# Designing a nanobody against a DinB-like domain-containing protein

Target, a DinB-like domain-containing protein: MTKEIEHLLQAFEEWALFVKTMIHLQERIWNSSLEEGKWTMKSIVSHVMLWDRYFYKEAIEKITLKQPVTLKHMNFEEFNRKAIEFGNRTETSEIVNKAITYRHKIMNDIRGLSEEQLHQTYLDAEGNVFYIPQYLKDFIWHDQHHMEPLKTYLESLEA

Starting nanobody (both chains are numbered sequentially): QVQLVESGGGLVRPGGSLRLSCAASGSGLPFFQYGWYRQAPGKQRELVARIILQILIEYADSVKGRFTISRDNAKNAVYLQMNSLKPEDTAVYYCNAQGDDLGTTDYWGQGTQVTVSS

The predicted pose of the binder on its target:
């Protein structure tokens, strides 16, 4: 495993570590919105968890099983709406547990791949490219996009 | 305040190529998703291509195999390479960007004209 991949996995884990710091927050904080009309904290965690579940099931797990990657075209606005609905109907403890579990499943499976598998280009059934280093970079950025507002919001509650 | 500025439109013969560019500026960069839409006279605006991060890409059936969307996050730019152009590709092309917060705020450019004519 290259130094680049090792650094990416360290950065990719930061989301799970951050979610762990929030485990004991009161339910009313979990159900609060960062701003009026914005997603709740619970919805944001559900959203990231469901993207992790999707990529775990349709790409990473498939690669470890030496099966074709099954990523597909989707309506991303609808995906996000369903993630909010899932968060609303699901217990916070379950969402948190799944968020941490899927993130670590992805990391553990990637750690077990050969150098060839790590740097291979995979094609899904629609001909779209999946490349593990780029996937990690993209979701590290996506994690930071969500973590920064969450940290700011939580800090504002302490004041 | 987000600004999207398209460029690269023009007049081209059938079978020709054009490369559209969209420069994004403002807060929230790079955006979670970018898209190219087009609107021909008297028609509704339609999706041409959409890209989420670097890894999830969608094309309209009418452009698959001819058009390629890409993004350069370091430059906050989105591109549409259009090959094998046909007269039915004539439209105003719009860049779209969307964050991944509430997902309800879309940002749109002013559009660039593409005309495919013999």
């Amino acid at each position: 495993m290259t130094k680049e991949i090792e650094h990416l996995l360290q950065a990719f884990e930061e989301w799970a570590l951050f979610v762990k710091t929030m485990i004991h927050l009161q339910e009313r904080i979990w159900n609060s919105s960062l701003e009026e009309g914005k997603w709740t904290m619970k919805s944001i965690v559900s959203h990231v968890m469901l993207w992790d579940r999707y990529f775990y099931k349709e790409a990473i797990e498939k690669i470890t099983l030496k099966q074709p990657v099954t990523l597909k075209h989707m309506n991303f606005e609808e995906f996000n709406r369903k993630a909010i609905e899932f968060g609303n109907r699901t217990e916070t403890s379950e969402i948190v547990n799944k968020a941490i579990t899927y993130r670590h499943k992805i990391m553990n499976d990637i750690r077990g791949l050969s150098e060839e598998q790590l740097h291979q280009t995979y094609l899904d059934a629609e001909g779209n490219v999946f490349y593990i280093p780029q996937y990690l970079k993209d979701f590290i950025w996506h994690d930071q996009h969500h973590m920064e507002p969450l940290k700011t919001y939580l800090e504002s509650l302490e004041a | 305040q987000v600004q999207l500025v398209e460029s690269g439109g023009g007049l081209v013969r059938p079978g020709g190529s054009l490369r559209l560019s969209c420069a994004a500026s403002g807060s929230g960069l790079p955006f979670f998703q970018y898209g190219w839409y087009r609107q021909a006279p008297g028609k509704q605006r339609e999706l041409v291509a959409r890209i989420i991060l670097q890894i999830l890409i969608e094309y309209a059936d009418s452009v698959k195999g001819r058009f390629t969307i890409s993004r350069d996050n370091a430059k906050n730019a989105v591109y549409l390479q259009m090959n094998s152009l046909k007269p039915e590709d004539t439209a105003v092309y719009y860049c779209n960007a969307q964050g991944d917060d509430l997902g309800t705020t879309d940002y749109w450019g002013q559009g660039t004209q593409v005309t495919v004519s013999s």

All structures and outcomes here were predicted by computer, and none has been tested in the lab.

Round 1. I52G, in the nanobody's CDR2, was predicted to weaken binding relative to the starting design, the first baseline. I52 had rested against F76, an aromatic residue on a target helix. The glycine variant could not be placed reliably on the target, so its contacts were unknown. Glycine removes the hydrophobic side chain and loosens the backbone, and either effect could have been costly.

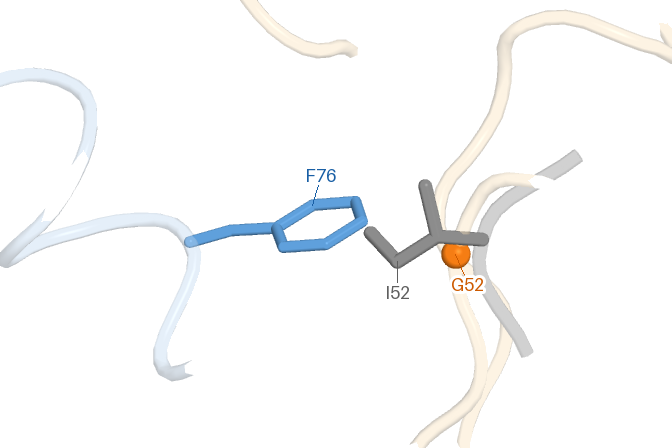
I52G beside target F76, with the old side chain in gray, the new one in orange and the target's residues in blue. These views use one predicted model apiece and draw its polar contacts as dashes; the text goes by what most predictions agree on, which may be fewer bonds.

Round 2. With F32Y in CDR1, the modelled interface deteriorated. F32 had sat among the rings of target W51, W141 and H142, and the variant found no convincing position. Tyrosine adds only a hydroxyl, but that group needs room and a hydrogen-bonding partner, which this aromatic cluster may not have offered.

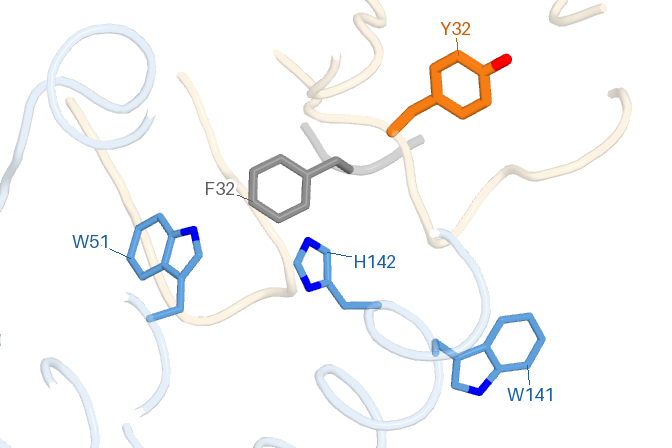
F32Y with target W51, W141 and H142.

Round 3. The CDR3 mutation D100G was predicted to be damaging. The aspartate had made hydrogen bonds to target H47, H142 and H146, all on helices. A carboxylate suits a histidine cluster because it can accept hydrogen bonds from several directions. Without it, no dependable complex emerged, suggesting that D100 was a polar anchor.

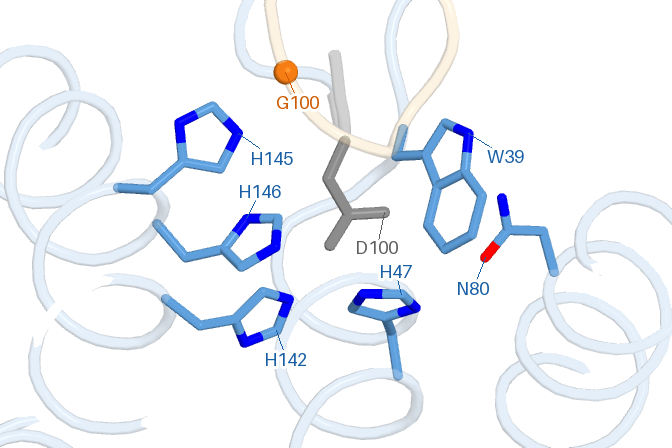
D100G and its target surroundings, including H47, H142 and H146.

Round 4. A variant combining Q33R in CDR1 with R50P in CDR2 was predicted to bind worse, and its placement was uncertain. Q33 had only grazed target F76, while R50 had formed a salt bridge with target E77. Proline cannot make that bridge and may have distorted the backbone, though the bulky new arginine at 33 could also have been responsible.

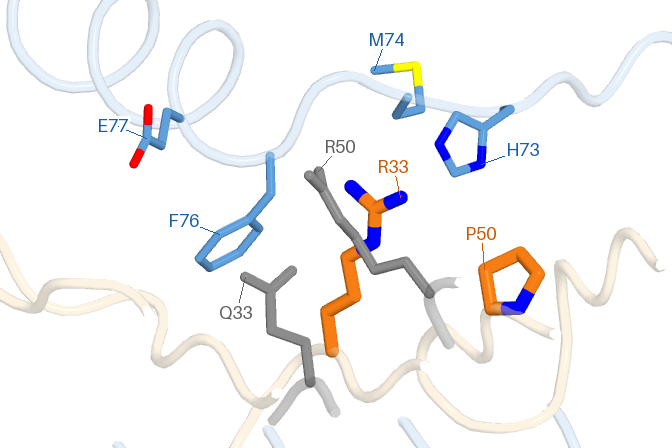
Q33R and R50P near target H73, M74, F76 and E77.

Round 5. L56Y, in CDR2, was predicted to weaken binding. The leucine had nestled against target W51, F55 and F76, a hydrophobic patch well suited to a branched aliphatic side chain. Tyrosine is longer, more rigid and polar at its tip, so it may have fitted poorly, but the model was too uncertain to show how.

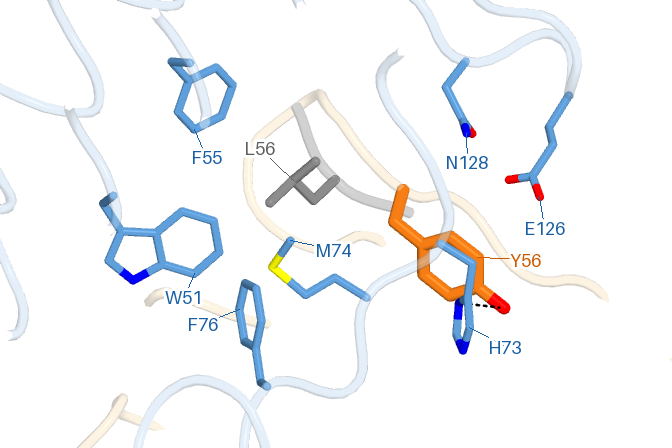
L56Y and nearby target residues, including W51, F55 and F76.

Round 6. Pairing R50Y with L56Q also made the modelled interface deteriorate, leaving no trustworthy arrangement. Tyrosine removed the charge that had paired with target E77, and glutamine put a polar amide where leucine had met aromatic rings. The effects could not be separated, although both replacements of L56 were consistent with a preference for a fully nonpolar side chain.

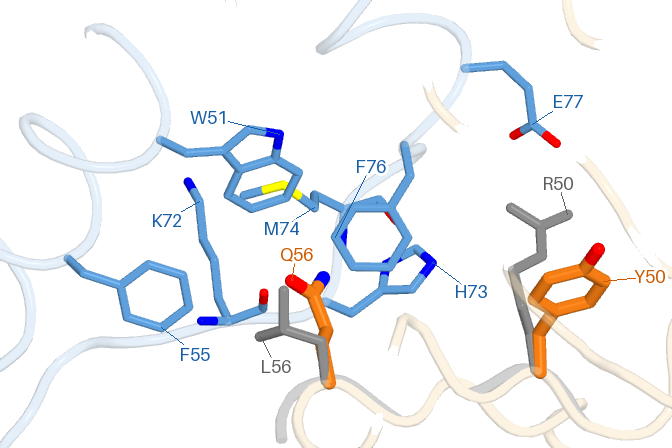
L56Q and R50Y laid onto the earlier design's pose, with target residues including W51, F55, F76 and E77.

Round 7. Two neighboring CDR2 mutations, I52Y and L53F, were together predicted to be damaging. I52 had touched target F76, and L53 had lain against target D138, F139 and W141. Enlarging both at once may have crowded the loop. With no reliable structure for the variant, neither ring could be singled out.

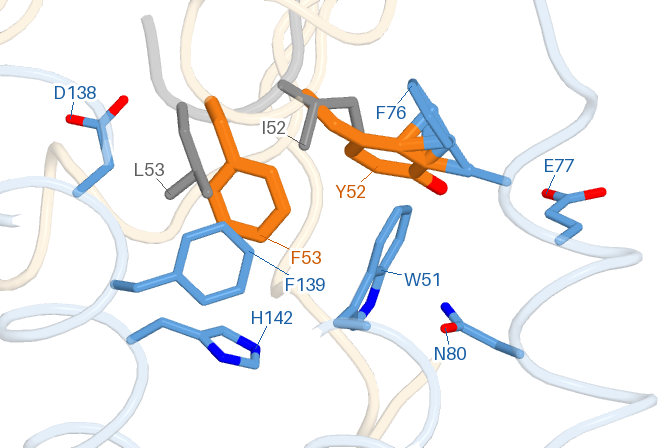
L53F and I52Y among target residues including F76, D138 and F139.

Round 8. P30A in CDR1 and I57L in CDR2 were predicted to be tolerated, with binding about unchanged. Alanine kept the proline's contact with target W141. Position 57 went from brushing N128, on a target strand, to making a backbone hydrogen bond with it, and the nanobody's I55 gained contact with target Y135. These additions brought no clear benefit, and the starting design remained the baseline.

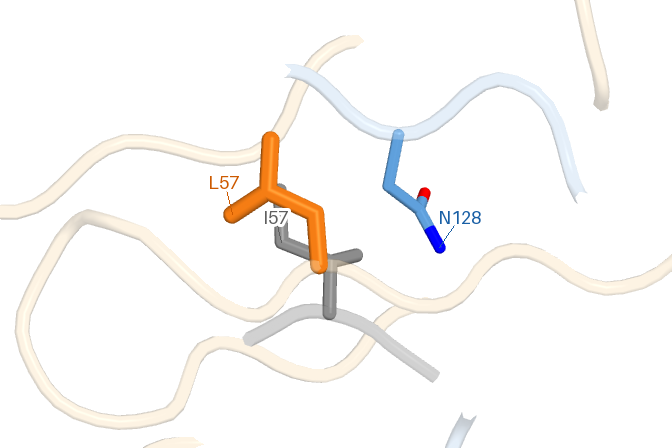
I57L beside target N128.

Round 9. The combination of F31G in CDR1 and L53A in CDR2 was predicted to bind worse. F31 had made only glancing contact with target W141, whereas L53 had covered target D138, F139 and W141. The variant could not be positioned with confidence. Lost hydrophobic bulk at 53 was a plausible cause, but glycine might also have unsettled CDR1.

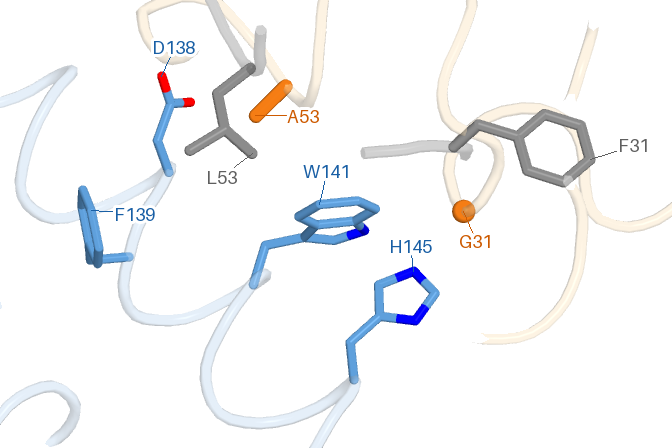
L53A and F31G with target D138, F139, W141 and H145.

Round 10. With L53M in CDR2 and L102P in CDR3, the modelled interface improved. Methionine retained the leucine's contacts with target D138, F139 and W141 and also reached H142, as its longer, flexible chain would allow. Proline stayed against W39 on a target loop but lost the leucine's contact with neighboring K38. Better filling at 53 or a stiffer CDR3 could explain the gain. Both mutations entered the new baseline.

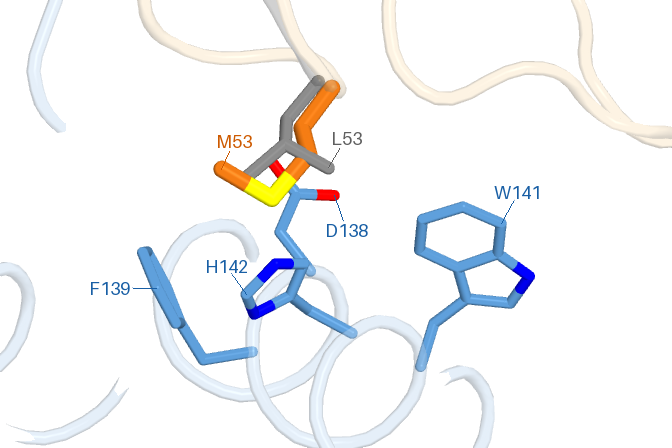
L53M with target D138, F139, W141 and H142.

Round 11. M53F and E58K, both in CDR2, were predicted to strengthen binding greatly. Phenylalanine kept contact with target D138, F139 and H142 and exchanged W141 for W51, placing a ring among other rings. Lysine still lay against H73 on a target loop, though without the glutamate's hydrogen bond. Elsewhere, the nanobody's P30 and F32 reached target H145, and its R50 met target H73.

Aromatic packing was an appealing explanation, but the charge reversal at 58 may have contributed. The result also showed that F53 could be accommodated, hinting that I52Y or the different background had been the trouble in round 7. This variant became the baseline.

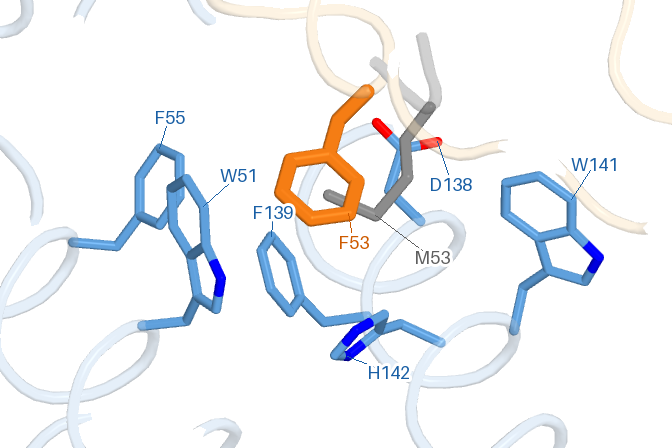
M53F among target W51, F55, D138, F139, W141 and H142.

Round 12. Q33A together with F53L was predicted to weaken binding. Alanine preserved the glutamine's contact with target F76, but leucine gave up target W51 and H142 and returned to W141. The nanobody's P30 and F32 both lost target H145, and F32 traded W141 for W51. A new contact between nanobody Q98 and target E77 was apparently not enough to compensate. The pattern supported a ring at 53, although Q33A could have shared the blame.

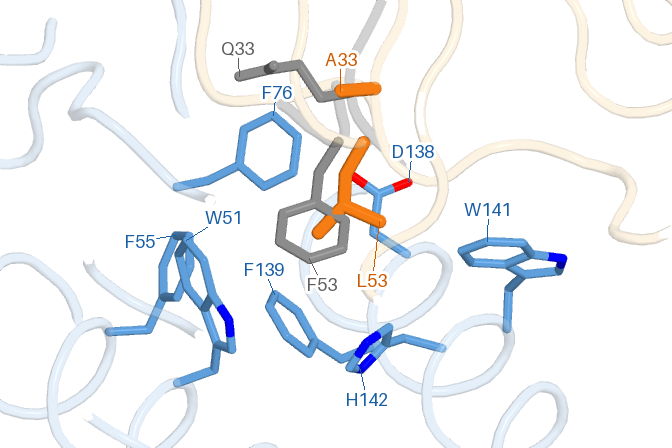
F53L and Q33A with target residues including W51, F76, F139 and H142.

Round 13. Under L29Y in CDR1 and F53N, the modelled interface deteriorated sharply. Tyrosine reached target H145, where leucine had had no lasting partner, but asparagine held on to only D138. The nanobody's F32, L56 and D100 lost contact with target H145, M74 and W39, respectively, while F32 picked up W51 and P102 picked up I84. A small polar amide probably filled the aromatic pocket poorly, though the effect of L29Y was not tested alone.

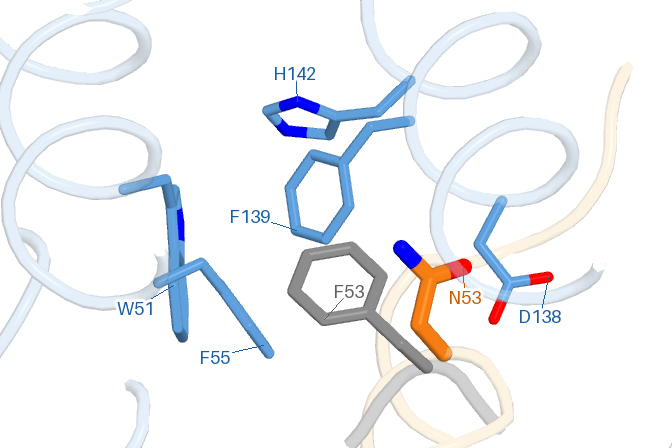
F53N with target W51, F55, D138, F139 and H142.

Round 14. D101N, in CDR3, left predicted binding essentially unchanged. The aspartate had lightly touched target K38 and W39, and asparagine skimmed only W39. Removing a negative charge near a lysine might have mattered, but this contact seemed too marginal to count for much. The baseline kept D101.

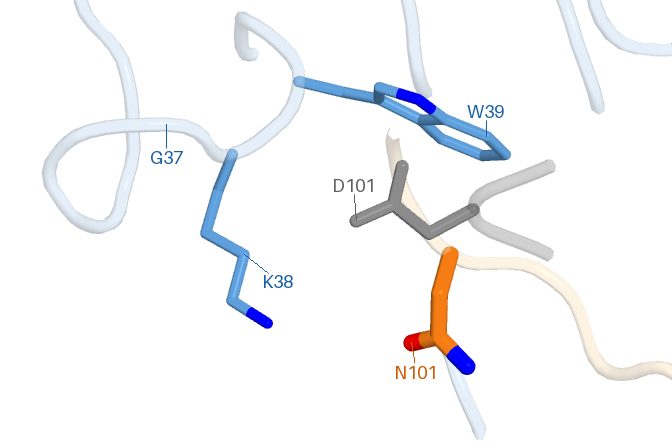
D101N beside target G37, K38 and W39.

Round 15. Q54T, in CDR2, was predicted to be advantageous. Threonine preserved the glutamine's contacts with target Q134 and D138, including the backbone hydrogen bond to D138, and added a further hydrogen bond to that aspartate. The nanobody's framework residue N73 also gained a hydrogen bond to D138. A short side chain with a hydroxyl near the backbone probably suited this carboxylate better than a long, mobile amide. The mutation was kept.

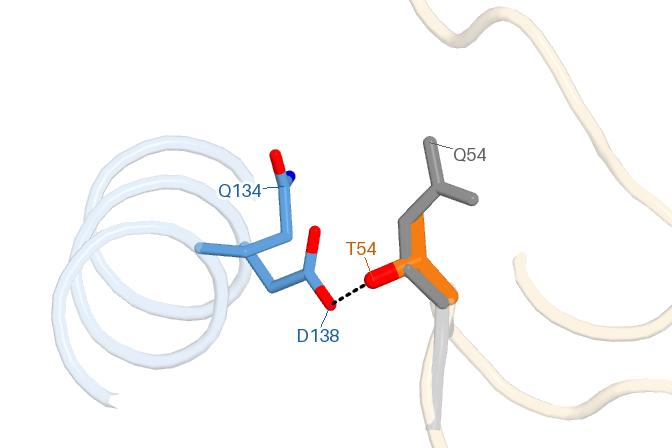
Q54T with target Q134 and D138.

The round 15 variant was the best overall. It carried L53F, Q54T, E58K and L102P, had a confidently modelled interface and was predicted to bind far better than the starting nanobody.

Final nanobody: QVQLVESGGGLVRPGGSLRLSCAASGSGLPFFQYGWYRQAPGKQRELVARIIFTILIKYADSVKGRFTISRDNAKNAVYLQMNSLKPEDTAVYYCNAQGDDPGTTDYWGQGTQVTVSS

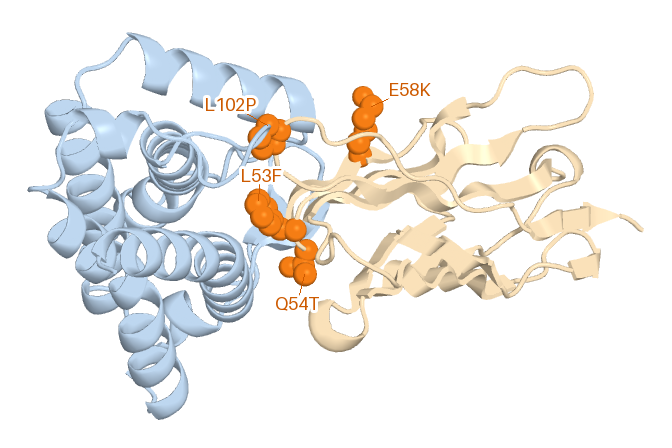
The final complex, with the target in pale blue, the nanobody in pale orange and side chains that differ from the start as orange spheres.

For this target, the predictions favored a hydrophobic core supplied by CDR2 and CDR1. Nanobody position 53 did best as phenylalanine, against target W51, F55, F139 and H142, although it was always changed alongside another residue. Around it, the preferred residues were isoleucine at 52 by target F76, leucine at 56 by target W51 and F55, and phenylalanine at 32 by target W141, H142 and H145.

The favored polar anchors were aspartate at 100, facing target H47, H142 and H146, and threonine at 54, facing target D138. K58 and P102 belonged to improved designs but were never shown to help on their own, while positions 30, 57 and 101 tolerated the modest changes tried. The predictions argued against glycine at 52 or 100, tyrosine at 32 or 56 and, less directly, a small or polar side chain at 53.